Q: The target is an endonuclease domain-containing protein from Alphaproteobacteria, possibly just one domain of it: MSRISPITRSRARELRAEMTPQERQVWAGLRDMNRAMGTHFRRQAPIGPFIADFVDYGRRLVVEIDGGQHGGSDDAARDRFLRAQGFRVLRFWNSDVTGNLDGVLQVVLEAVEAR

The starting binder is a nanobody: EVQLLESGGGLVQAGDSLRLSCAASGRTSSIKAMGWFRQAPGKEREFVAAIYLSGGITYYADSVKGRFTISRDNAKNTVYLQMNSLKPEDTAIYYCAAADDFIDIGDDWEEYFDYWGQGTQVTVSS

Predicted structure:
């Protein structure tokens, strides 16, 4: 497990205070899942030099909510790092969260059950 | 041992609509996602659309967003691609594909798909 720099920890705290509406919707569902299924999702959680929207470290499962823009090569490098550490990344658009939150959470639940 | 059978291709005029179907048979219980790719003459096969069978979450290539819609009928193990406002540049062989594992956007989509159909031709004349 990579050590987390003080700068990354500070940035994670700031992002947790500034979640988007879609991130708040998903977080509510993941928090319910933690209580009902025994998952351990954390929000705006550091993995190495990167901050993930939501992570269950034990299952090595990342959930990301994307606003419709991909960051190009930065996203690719980040995804390669996460996968090298054994994480599976599930990515959803803001519009999916707004229009089909139940579907988003169903995909996440299925991935949790596969782990 | 999953077999995918595409249907619904054909020759249409620009502006027309067309609906492709892909029926899955065999050991379908492990399939997490299905999708469509296309290959124009002399070009690399490219991602078009994908859908998770559980939850119905969809993904689209930028070039087809707003014009194409992917959907599923889990009772029939079938996915559909509704193609509206077709353009000559949509001319291609369309392949159905299925994945046993979860897919990830932003990477080489093709490597996530384990099973492939033989393809169906779509030709859009101006």
């Amino acid at each position: 497990m990579s050590r987390i720099s003080p700068i990354t920890r500070s940035r994670a705290r700031e992002l947790r205070a500034e979640m988007t509406p879609q991130e708040r919707q998903v977080w509510a569902g993941l928090r319910d899942m933690n209580r009902a299924m025994g998952t351990h999702f954390r929000r705006q959680a550091p993995i190495g030099p990167f901050i993930a929207d939501f992570v269950d470290y034990g299952r090595r499962l990342v959930v990301e909510i994307d606003g419709g823009q991909h960051g190009g090569s930065d996203d690719a490098a980040r995804d390669r790092f996460l996968r090298a550490q054994g994480f599976r990344v599930l990515r959803f658009w803001n519009s999916d969260v707004t229009g089909n939150l139940d579907g988003v959470l169903q995909v996440v639940l299925e991935a949790v059950e596969a782990r | 041992e999953v077999q995918l059978l595409e249907s619904g291709g054909g020759l249409v005029q620009a502006g027309d609509s067309l609906r492709l179907s892909c029926a899955a048979s065999g050991r379908t219980s492990s399939i997490k996602a299905m999708g469509w790719f296309r290959q124009a003459p002399g070009k690399e096969r490219e991602f078009v659309a994908a859908i998770y069978l559980s939850g119905g979450i969809t993904y689209y290539a930028d070039s087809v967003k707003g014009r194409f819609t992917i959907s599923r009928d889990n009772a029939k193990n079938t996915v559909y691609l509704q193609m509206n406002s077709l353009k000559p540049e949509d001319t291609a062989i369309y392949y159905c594909a299925a994945a046993d594992d979860f897919i990830d956007i932003g990477d080489d989509w093709e490597e996530y798909f384990d099973y492939w159909g033989q393809g169906t031709q779509v030709t859009v004349s101006s």

Where do they meet?

A: Along the target's strand from R88 to W93 and the neighbouring helices. The binder's CDR2 lies against target F92, G103, V104 and V107, while its CDR3 reaches L90, A111 and the arginines R83, R88 and R91. Numbering is sequential along each chain rather than by an antibody scheme. All structures and binding effects here are computed, not measured.

Q: Each trial edits the parent, the best design so far. Does binding rise with S54K and D101E?

A: No, it is predicted to fall sharply. In the parent, binder S54 hydrogen-bonds to target Q106, and binder D101 forms a salt bridge with target R88. Both replacements are longer, but the variant has no reliable pose to show whether either is a poor fit.

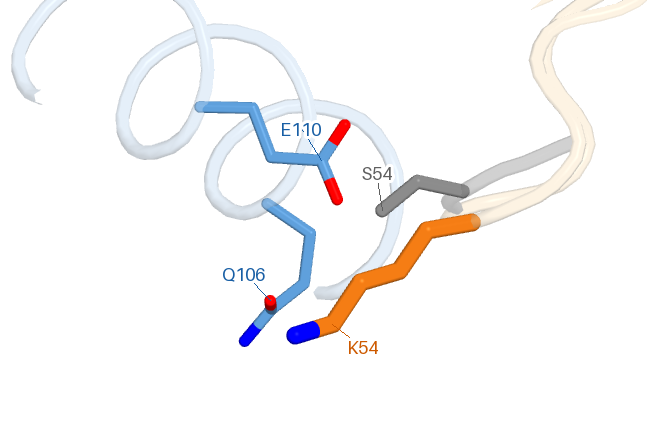
The S54K edit near target Q106 and E110, with the old side chain gray, the new one orange and target residues blue. Here and below, any dashes link polar atoms that lie close in one sampled model; some don't hold up in repeat predictions, and the text doesn't count them.

Q: True or false: a variant with G55P, I57V, Y59Q and F102P binds about as well as the parent.

A: False; predicted binding is far worse, with no dependable pose. These edits disturb much of the interface at once: binder G55 and Y59 hydrogen-bond to target N100 and the R91 backbone, binder I57 rests on target F92 and V104, and binder F102 covers target L90 and V107. No single edit can be blamed.

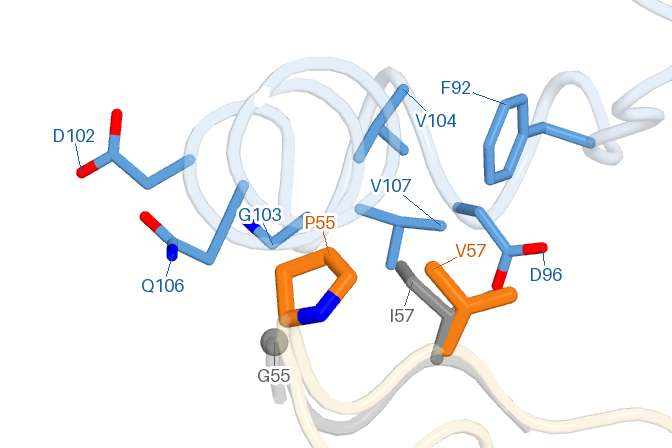
I57V and G55P, laid onto the parent's pose, near target F92, D96, G103, V104 and V107.

Q: Would F102V with D104E be a step backward?

A: No, in the prediction it is more like standing still. The smaller binder V102 keeps target L90 and A111 but gives up R88, V107 and E110. Binder E104 bridges to target R83, no longer to R91, and escapes the like charge of target D79. The binder's D101 salt bridge and I105 backbone hydrogen bond also go. Relief from repulsion may offset these losses. The parent stays.

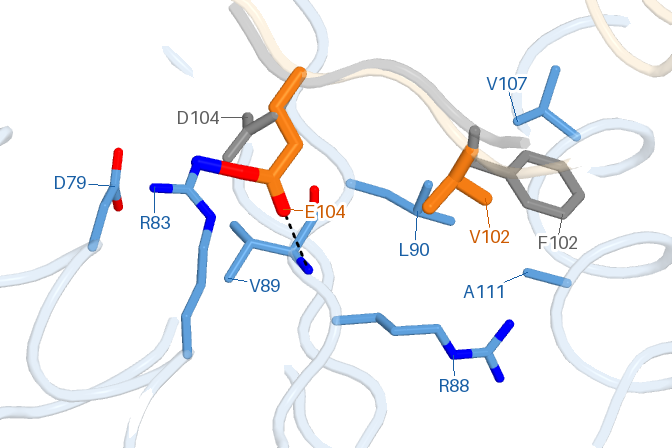
F102V and D104E among target D79, R83, R88, L90, V107 and A111.

Q: Is K32R with D104E deleterious?

A: No, it is predicted to be advantageous. Binder K32 in CDR1 only grazes target E110, whereas arginine forms a salt bridge with it. Binder E104 again pairs with target R83 and avoids D79. Better charge matching plausibly outweighs the hydrogen bonds lost by binder I105 and Y112. Both edits carry forward.

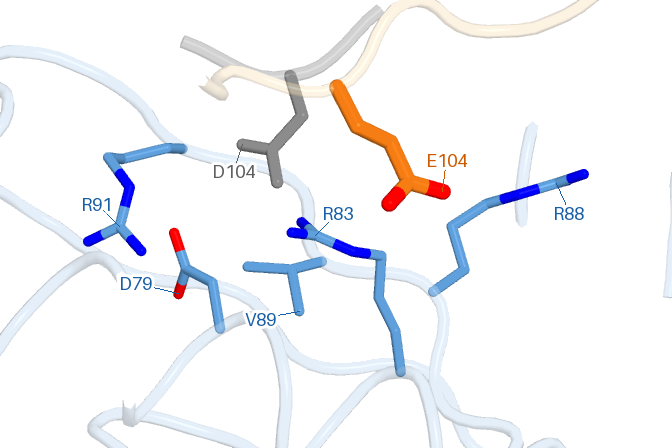
D104E beside target D79, R83, R88 and R91.

Q: What verdict would you give S54R with F102P?

A: Unfavourable; predicted binding goes down. Binder R54 turns serine's hydrogen bond to target E110, its partner in this parent, into a salt bridge. However, binder P102 touches only target A111 and A114, abandoning R88, L90, V107 and E110. The salt bridges from binder R32 and D101 disappear too, so the losses seem to exceed the gain.

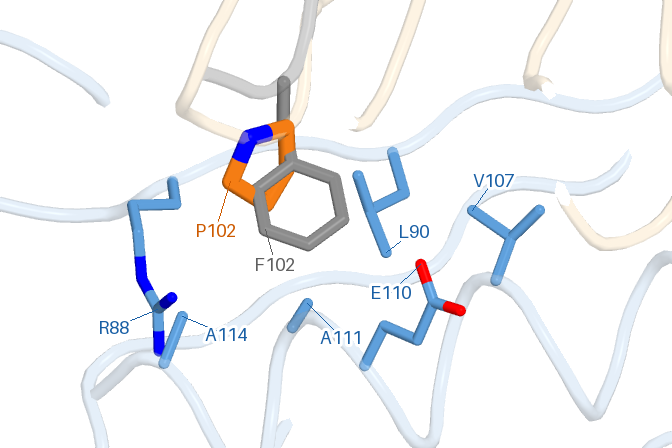
F102P near target R88, L90, V107, E110, A111 and A114.

Q: What would you expect from Y52H with I105V?

A: Expect much weaker binding. In the parent, binder Y52 leans on target V107, and binder I105 on target H70 and R91. Both side chains shrink, but the model settles on no trustworthy pose, leaving the cause open.

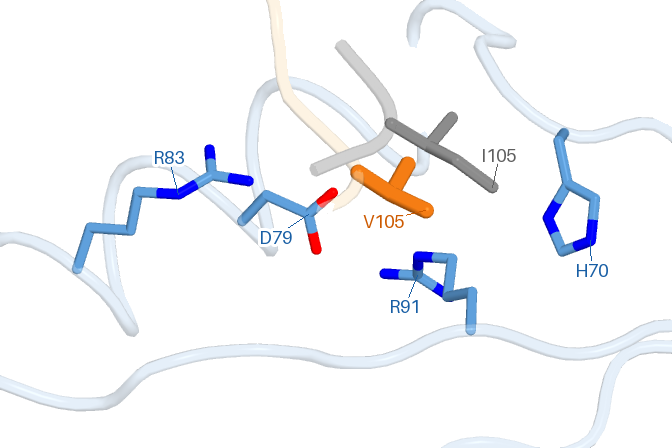
I105V near target H70, D79, R83 and R91.

Q: Does binding rise with S54R and I105V?

A: Yes, it is predicted to rise. Binder R54 lies against target E110 and pairs with its charge, while binder V105 keeps target R91 and lets go of H70. The new salt bridge is the likelier benefit. Each edit has just appeared in a weaker variant, which suggests their partners there, F102P and Y52H, were costly in that setting. This pair joins the parent.

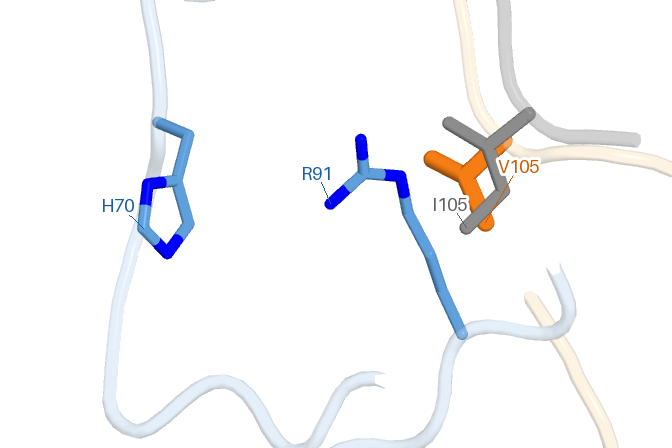
I105V beside target H70 and R91.

Q: True or false: Y52H with G55A leaves binding about the same.

A: False; the variant is predicted to bind far worse, and its placement is uncertain. Binder Y52 normally contacts target V107, and the backbone of binder G55 hydrogen-bonds to target N100. Glycine allows close approaches and backbone angles that even alanine may not, though its effect cannot be separated from the histidine's.

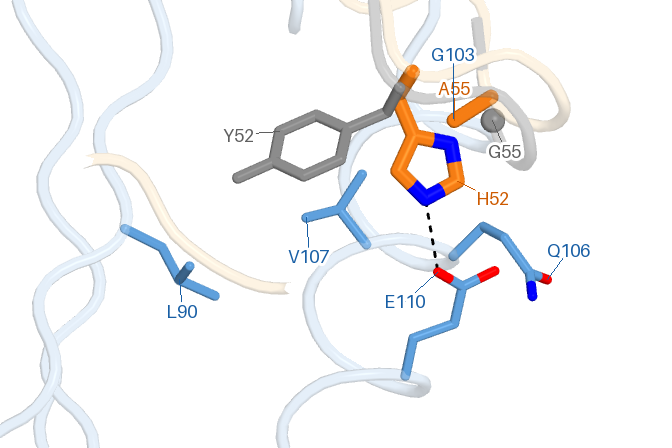
G55A and Y52H near target L90, G103, Q106, V107 and E110.

Q: Would I103L with G106V be a step backward?

A: No, a predicted step forward. Neither binder position has a lasting target contact in the parent. Afterwards, binder L103 just brushes target V89 and binder V106 brushes target D79, too little to explain the gain. Binder E104 does acquire a salt bridge with target R88, so the edits may help by reshaping CDR3. Both are kept.

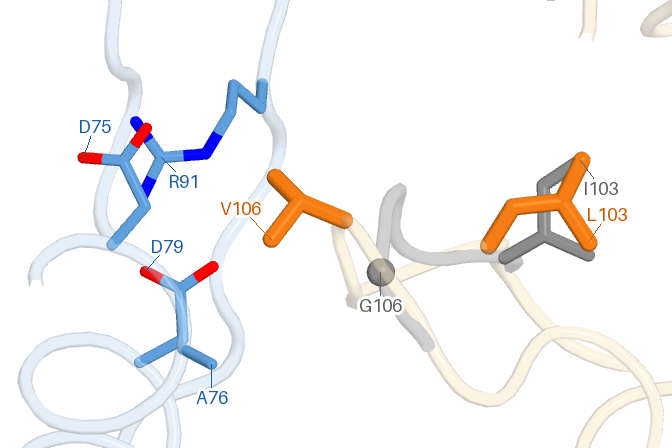
G106V and I103L near target D75, A76, D79 and R91.

Q: Is Y52H with F102P deleterious?

A: Yes, strongly so in the prediction. Binder H52 still meets target V107, and binder I57 now reaches it too. But binder P102 sits out by target E110, A111 and A114, leaving R88, L90 and V107. Binder D101 and E104 both lose their salt bridges to target R88, which may account for much of the drop.

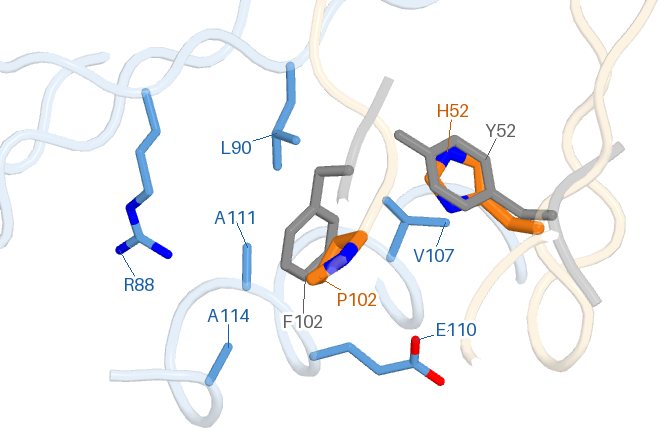
F102P and Y52H near target R88, L90, V107, E110, A111 and A114.

Q: What verdict would you give Y52H, D101G, F102P and Y112N together?

A: Favourable; predicted binding goes up. Binder H52 keeps target V107, and binder P102 retains only target E110 and A111. Binder G101 surrenders the bridge to target R88, and binder N112 drops a faint contact with target R83. Elsewhere, binder V105 gains a backbone hydrogen bond to target R83, binder R54 shifts its packing from target E110 to Q106, and binder R32 rests on E110 without its salt bridge.

Only D101G and Y112N distinguish this from the previous variant, so one or both make the difference. Perhaps a flexible glycine lets the loop accommodate the rigid proline next door. All four edits carry forward.

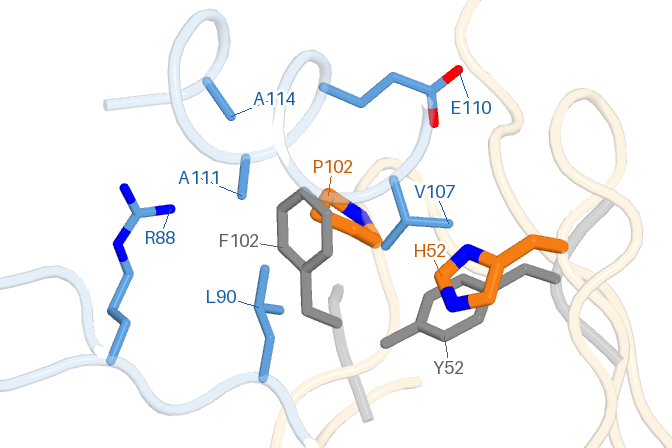
F102P and Y52H near target R88, L90, V107, E110, A111 and A114.

Q: What would you expect from Y59D with V105L?

A: Expect far weaker binding. Binder Y59 hydrogen-bonds to the backbone of target R91, whereas the short aspartate merely skims target W93. Binder V105 nestles against target D79, V89 and R91, and its backbone hydrogen-bonds to R83 and V89; leucine only grazes these residues. Binder E111 also loses its salt bridge to target R83. The pair appears to loosen the hold on the strand.

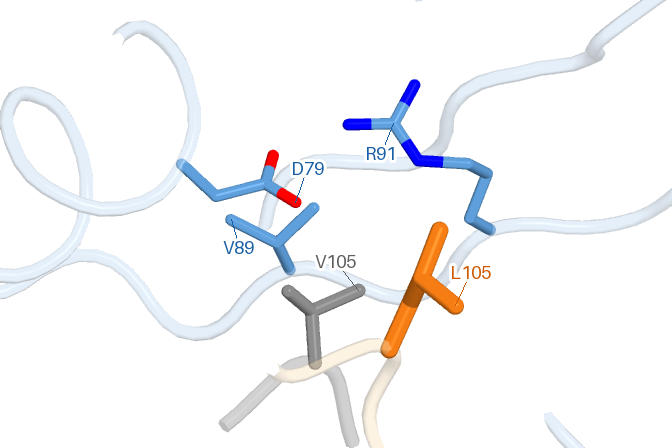
V105L beside target D79, V89 and R91.

Q: Does binding rise with R32N and G55L?

A: No, it is predicted to fall steeply, and no convincing pose emerges. Asparagine removes the positive charge that binder R32 holds against target E110. Leucine adds bulk where binder G55 bonds to target N100. Crowding would fit the results with proline and alanine there, though none of these edits comes alone.

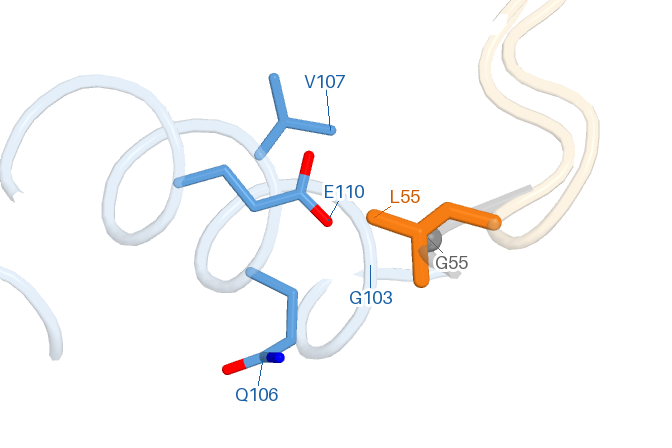
G55L near target G103, Q106, V107 and E110.

Q: True or false: R32P, I57V, P102A and V106E together leave binding about equal.

A: False; predicted binding is worse. Binder P32 hardly reaches target E110, binder V57 loses target D96 and N100, and binder A102 keeps only target A111. Binder E106 swaps packing on target R83 for a salt bridge, but binder V105 loses its backbone bond to that arginine. The added charge pair apparently cannot repay the thinner packing.

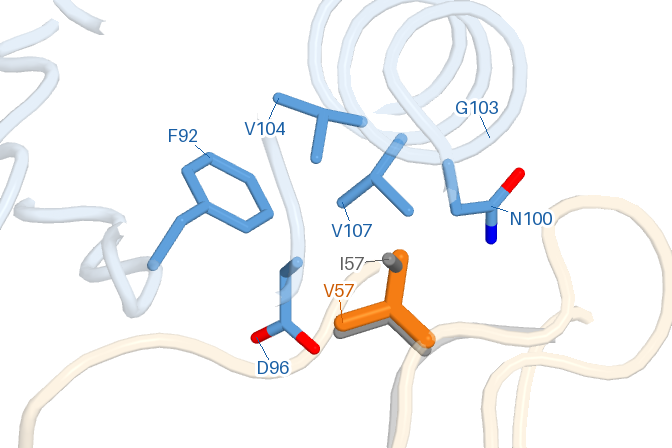
I57V among target F92, D96, N100, G103, V104 and V107.

Q: Would I57S with D107E be a step backward?

A: Yes, predicted binding worsens greatly. Binder S57 hydrogen-bonds to target D96 but vacates the largely hydrophobic patch around F92, V104 and V107. Binder E107 bridges to target R80 as well as R83, binder R32 regains its bridge to target E110, and binder T58's backbone bonds to target W93. Meanwhile binder R54 leaves target Q106, and binder V105 loses its bond to target R83. The polar gains probably cannot replace the isoleucine's packing.

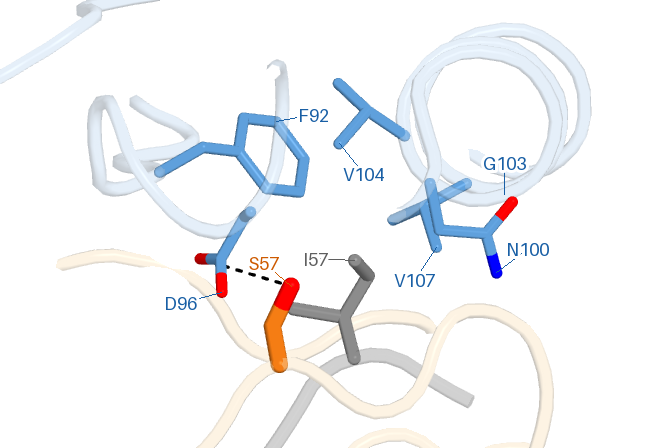
I57S among target F92, D96, N100, G103, V104 and V107.

Q: Which design is best overall?

A: The one carrying K32R, Y52H, S54R, D101G, F102P, I103L, D104E, I105V, G106V and Y112N. It has a confidently modelled interface and is predicted to bind far better than the start: EVQLLESGGGLVQAGDSLRLSCAASGRTSSIRAMGWFRQAPGKEREFVAAIHLRGGITYYADSVKGRFTISRDNAKNTVYLQMNSLKPEDTAIYYCAAADGPLEVVDDWEENFDYWGQGTQVTVSS

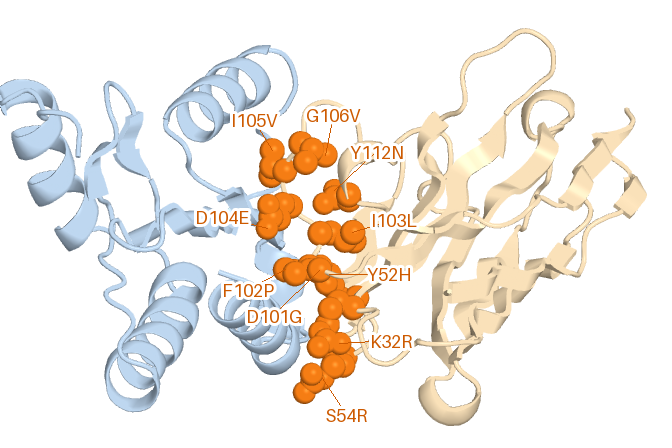
The whole final complex, with the target pale blue, the binder pale orange and side chains that differ from the start as orange spheres.

Q: What does this target want from a binder?

A: In CDR2, the predictions favour isoleucine at binder position 57 to cover target F92, V104 and V107, glycine at 55 for the backbone bond to target N100, and tyrosine at 59 to reach the target's R91 backbone. They favour arginines at binder 32 and 54 beside target E110. In CDR3, they favour a compact valine at 105 against target V89 and R91, and acidic side chains facing the target's arginines: binder E104 at R88, and binder D107 and E111 at R83.

They argue against adding a side chain at binder 55, shrinking 57 or 59, or trading hydrophobic packing for extra polar contacts, although all these lessons come from combined edits. Binder H52 and P102 depend on context, and are favoured only alongside G101 and N112.